# Interface edits in a nanobody designed against TusD

The target was the sulfurtransferase TusD from insect endosymbionts.

Target sequence: MILNYCMMVNSPAYGKQQTKTALQFAKTLLKCNHHINTIFFYQDGVTNANCLHTSASDEINIVLAWCQLAQKFKIKLNICVSASIRRGIINTEQTKLFNIKNTSSGNIQPDFNLVGLGSFAQELFICNRFIQF

Starting nanobody, numbered sequentially: QVQLVESGGGLVQPGGSLRLSCAASRSIDSNFMVGWYRQAPGKERESVASHFEGEPDYYADSVKGRFTISRDNAKNTVYLQMNSLKPEDTAVYYCTTTDLKGGDRSWGQGTQVTVSS

All structures and effects on binding were computed rather than measured.

## Round 1

The starting nanobody received S50->N/T98->F/R105->K. In CDR2, S50 had grazed target G118 and A121; in CDR3, T98 had contacted target L124, and R105 had hydrogen-bonded to the target backbone at L124, C127 and N128. Predicted binding was greatly improved, and this variant became the baseline.

N50 packed against target L117 and A121, and F98 against L124 and F130. K105 lay against target F125 and bonded to the backbone of L124, F125 and C127. Binder M33, Y58 and L100 gained hydrophobic contacts, while Y37 lost a hydrogen bond and E55 its packing on target L117. Fuller coverage of the nonpolar surface probably helped, although no single edit could be credited.

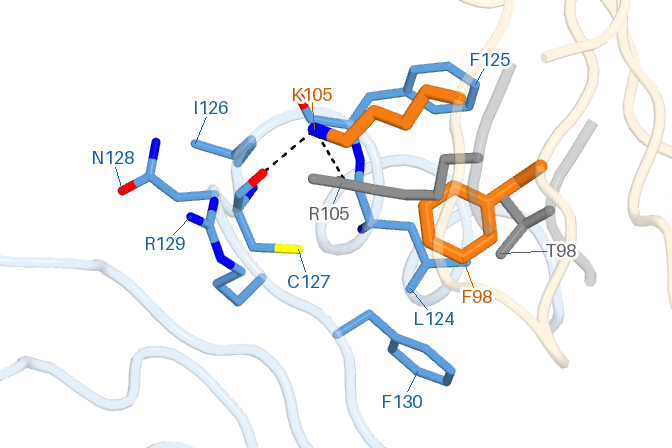
R105->K and T98->F beside target L124 through F130, with old side chains gray, new ones orange and target residues blue. Only one of the repeated predictions is pictured each time, with dashes for its possible hydrogen bonds; the description keeps to bonds found in a majority of the models.

## Round 2

F52->P/L100->I/K105->H altered both loops. F52 had contacted target Y42 and L117, L100 had touched target F120, F130 and Q132, and K105 had bonded to the target backbone. The calculation strongly disfavored the variant and gave no reliable binding geometry. Proline may have distorted CDR2, and histidine may have lacked lysine's reach.

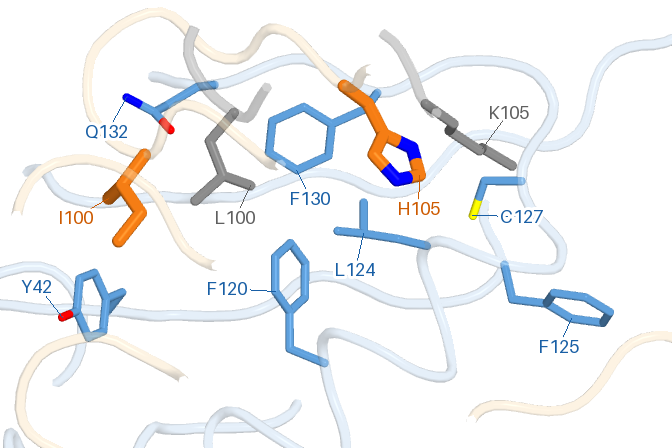
L100->I and K105->H with target F120, L124, F125, C127, F130 and Q132.

## Round 3

Next came E55->R/Y58->E/F98->Y. In CDR2, E55 had hydrogen-bonded to target Y42 and S82 and formed a salt bridge with R86, while Y58 had covered target L117 and G118. F98 had rested on target L124 and F130. Predicted binding was much weaker, and the complex was uncertain. Charge reversal near target R86 and added polarity at hydrophobic contacts were plausible causes.

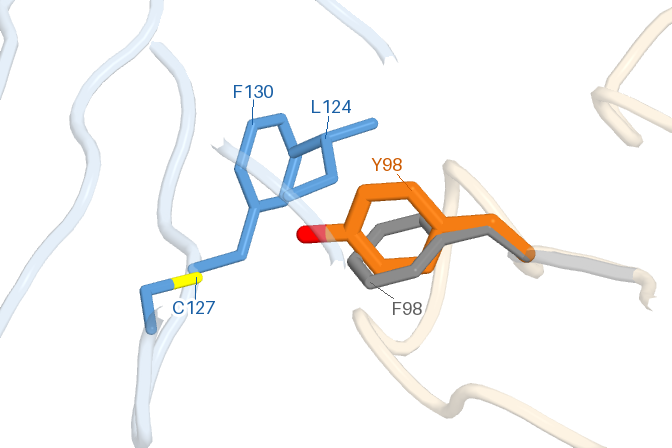
F98->Y, overlaid on the baseline pose, with target L124, C127 and F130.

## Round 4

N50->P/T97->Y/G103->P replaced N50, which had contacted target L117 and A121, and two CDR3 residues that had brushed target F125 and F130, respectively. The variant was expected to be a far weaker binder. It could not be placed reliably, perhaps because the prolines restricted the loop backbones.

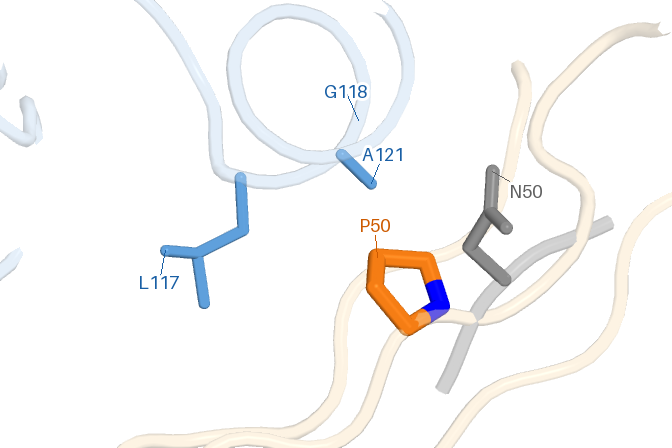
N50->P beside target L117, G118 and A121.

## Round 5

N50->D/L100->M/K105->R changed the binder's contacts with target L117 and A121 (N50), F120, F130 and Q132 (L100), and the backbone around F125 (K105). The combination was predicted to be highly deleterious, with no dependable pose. Since arginine had made backbone bonds in the starting design, a charge beside nonpolar residues or the loss of leucine's shape seemed likelier causes.

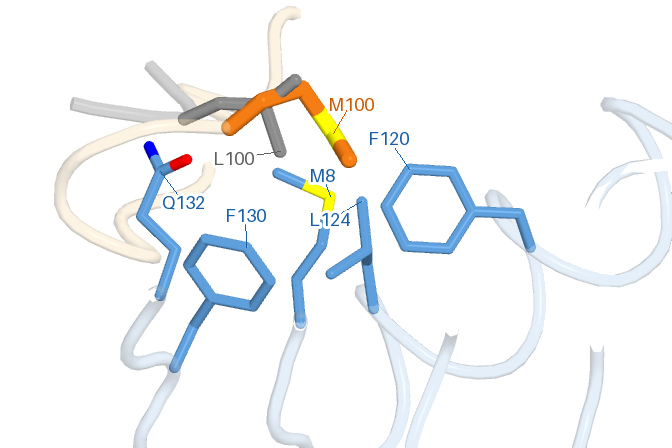
L100->M, superimposed on the baseline pose, with target M8, F120, L124, F130 and Q132.

## Round 6

The edits were Y58->T/T96->I/G103->D. Y58 had covered target L117 and G118, T96 in CDR3 had met target F125, and G103 had skimmed target F130. Predicted binding was sharply reduced.

I96 retained target F125 and D103 packed against target F130, but T58 hardly reached its former partners, and binder N50 lost target A121. Removing the tyrosine ring may have cost more than the new contact supplied.

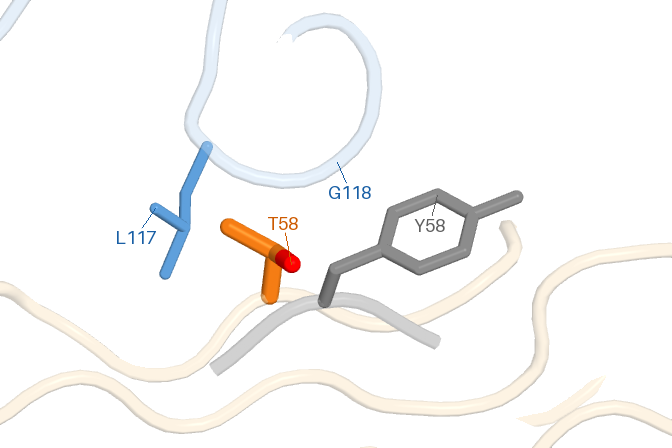
Y58->T beside target L117 and G118.

## Round 7

M33->L/N50->S/F98->L involved all three CDRs. M33 in CDR1 had touched target L117, F120, A121 and L124; N50 had shared L117 and A121, and F98 had met target L124 and F130. This set was heavily disfavored by the calculation. No trustworthy pose emerged, though thinner packing at binder positions 50 and 98 was a possible explanation.

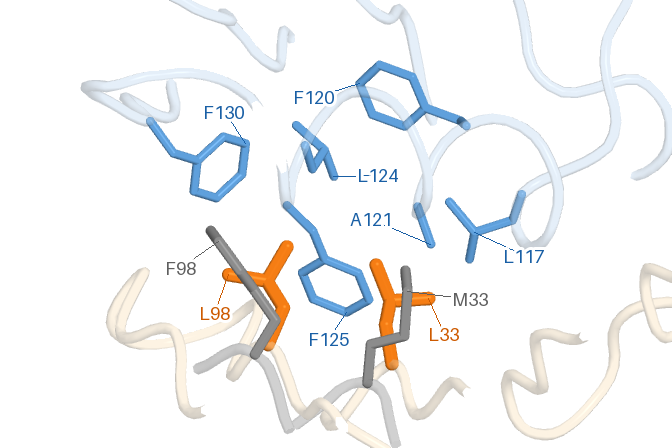
M33->L and F98->L with target L117, F120, A121, L124, F125 and F130.

## Round 8

N50->S/F98->T/D104->E restored two starting residues and changed D104, a CDR3 residue without persistent target contact. N50 had packed against target L117 and A121, and F98 against L124 and F130. A much weaker binder was expected.

S50 only grazed the target, T98 missed target F130, and binder M33 and Y58 lost contacts, although E55 regained target L117. This suggested that N50, F98 or both supported the surrounding packing.

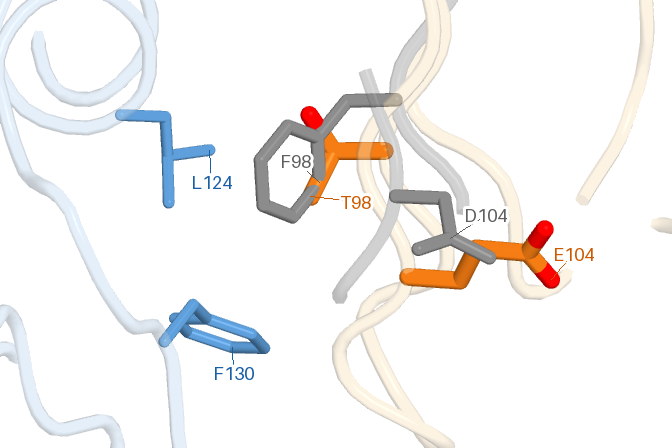
F98->T and D104->E with target L124 and F130.

## Round 9

In N50->S/F52->Y/D99->N, the outgoing N50 had touched target L117 and A121, and F52 target Y42 and L117; D99 in CDR3 had no stable partner on the target. Predicted binding was reduced.

Y52 preserved both contacts and N99 made none that lasted, while S50 kept only target L117. The smaller serine may have left target A121 less well covered.

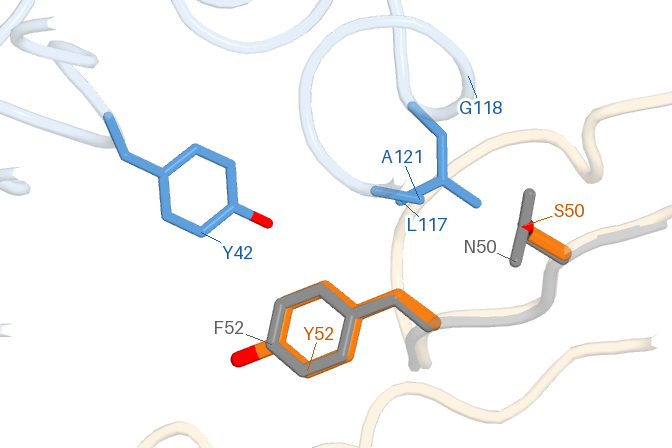
N50->S and F52->Y with target Y42, L117, G118 and A121.

## Round 10

N50->S/F98->R/L100->I altered the CDR2 contact with target L117 and A121 and the CDR3 contacts with target F120, L124, F130 and Q132. The edits were predicted to be strongly deleterious, and new contacts could not be assigned. Arginine's charge was probably ill suited to the hydrophobic patch formed by target L124 and F130.

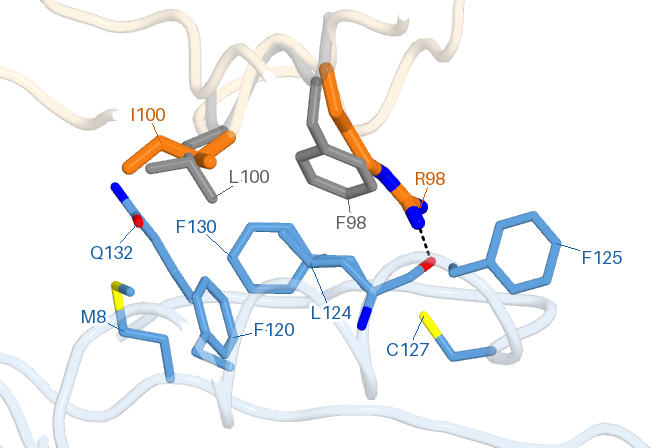
F98->R and L100->I with target F120, L124, F125, F130 and Q132.

## Round 11

Y58->L/F98->T/K105->I was tested next. Y58 had lain on target L117 and G118, F98 had met target L124 and F130, and K105 had bonded to the target backbone. Predicted binding was far weaker, with the binder's placement unresolved. Two aromatic rings were gone and isoleucine's side chain could not donate hydrogen bonds, either of which may have mattered.

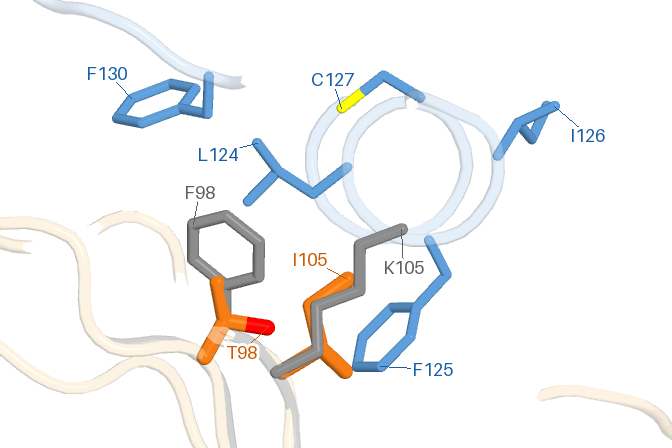
K105->I and F98->T, overlaid on the baseline pose, with target L124 through C127 and F130.

## Round 12

The baseline received M33->L/F52->L/K101->R. M33 had contacted target L117, F120, A121 and L124, F52 had met target Y42 and L117, and K101 in CDR3 had brushed target Q132. Predicted binding was improved, and all three edits entered the baseline.

L33 retained target L117 and A121, L52 retained L117, and R101 still only brushed Q132. These sparser contacts did not explain the gain.

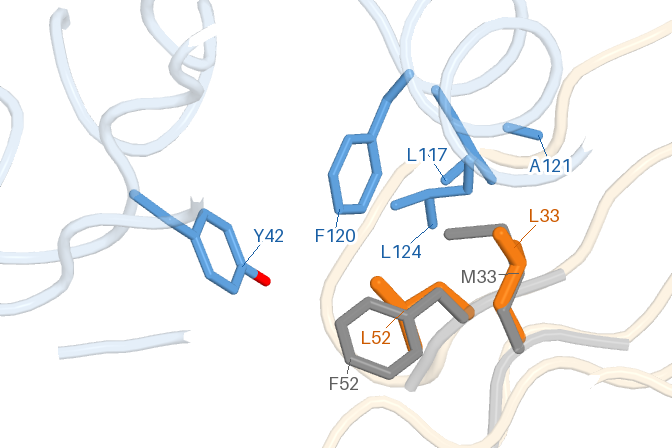
M33->L and F52->L with target Y42, L117, F120, A121 and L124.

## Round 13

E55->M/Y58->A/R101->K followed. E55 had hydrogen-bonded to target Y42 and S82, Y58 had covered target L117 and G118, and R101 had skimmed target Q132. The calculation disfavored this variant.

M55 packed against target Y42, C80, G116 and L117 without the hydrogen bonds, A58 kept only target L117, and K101 stayed peripheral. The added packing apparently did not offset the lost polar bonds and tyrosine ring.

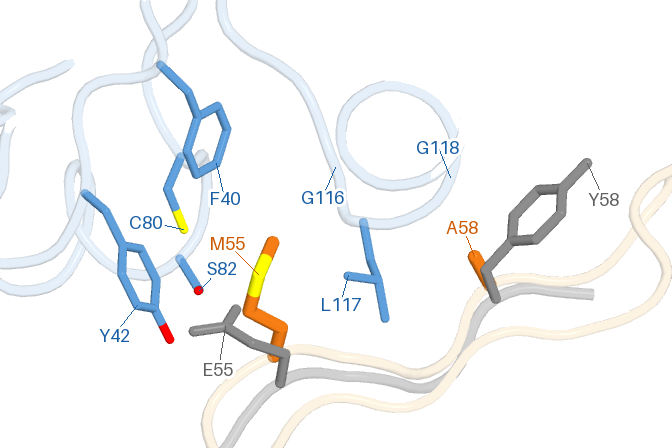
E55->M and Y58->A with target Y42, C80, S82, G116, L117 and G118.

## Round 14

D57->W/G103->W/K105->F introduced three aromatic residues. D57 in CDR2 had made no lasting target contact, G103 had grazed target F130, and K105 had bonded to the target backbone around F125. Predicted binding was greatly reduced, and no credible complex resulted. Crowding by tryptophan or loss of lysine's hydrogen bonds could have been responsible.

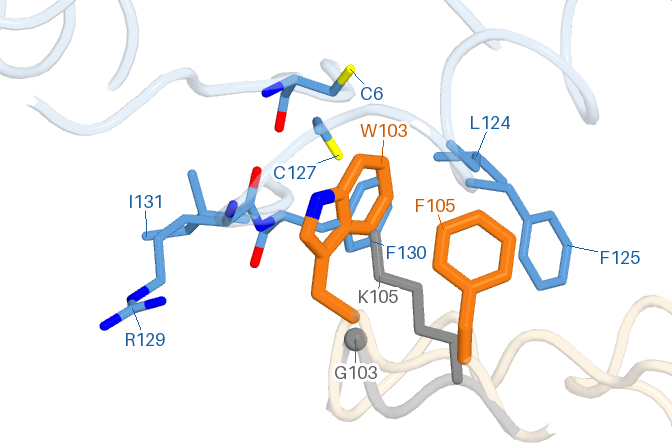
K105->F and G103->W, superimposed on the baseline pose, with target L124, F125, C127 and F130.

## Round 15

The edits were L33->P/F98->I/S106->I. L33 had contacted target L117 and A121, F98 had by now spanned target L124, F125 and F130, and S106 in CDR3 had brushed target F125. The variant was expected to be a much weaker binder. Its pose was uncertain, but proline may have disturbed CDR1, and isoleucine lacked phenylalanine's broad face.

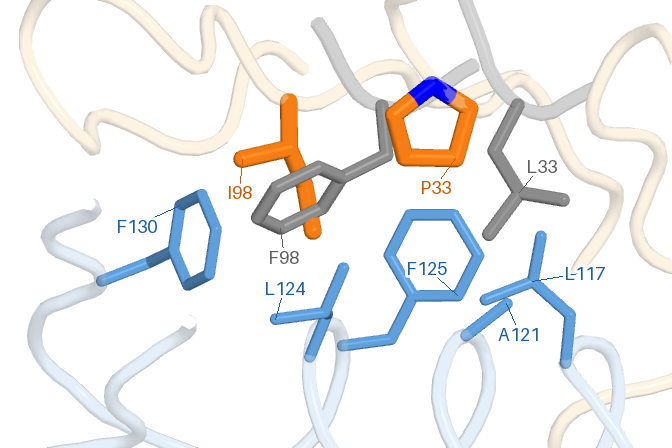
F98->I and L33->P with target L117, A121, L124, F125 and F130.

## Final design and interface preferences

The best design came from round 12 and carried M33->L/S50->N/F52->L/T98->F/K101->R/R105->K. Its interface was confidently modelled, and predicted binding was far stronger than at the start.

Final sequence: QVQLVESGGGLVQPGGSLRLSCAASRSIDSNFLVGWYRQAPGKERESVANHLEGEPDYYADSVKGRFTISRDNAKNTVYLQMNSLKPEDTAVYYCTTFDLRGGDKSWGQGTQVTVSS

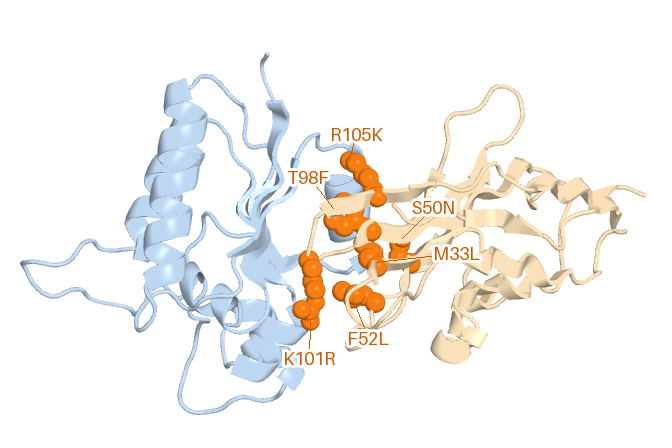
The final complex, with the target pale blue, the binder pale orange and side chains differing from the start as orange spheres.

The predictions favored broad coverage of the target's hydrophobic helical face. Binder L33, N50, L52 and Y58 gathered uncharged side chains around target L117, G118 and A121. Aromatic F98 spanned target L124, F125 and F130, while binder L100 met target F120, and binder T96 and framework W107 met target F125. Polar anchors flanked this core: glutamate at binder position 55 for target Y42 and S82, and lysine at 105 for the target backbone at L124, F125 and C127.

The calculations disfavored every variant that replaced binder N50, E55, Y58, F98, L100, G103 or K105, or put proline into a loop. Because edits always came in groups, these preferences remained inferences. They pointed toward keeping the rings at 58 and 98, preserving both polar anchors, and avoiding new charges against the hydrophobic face.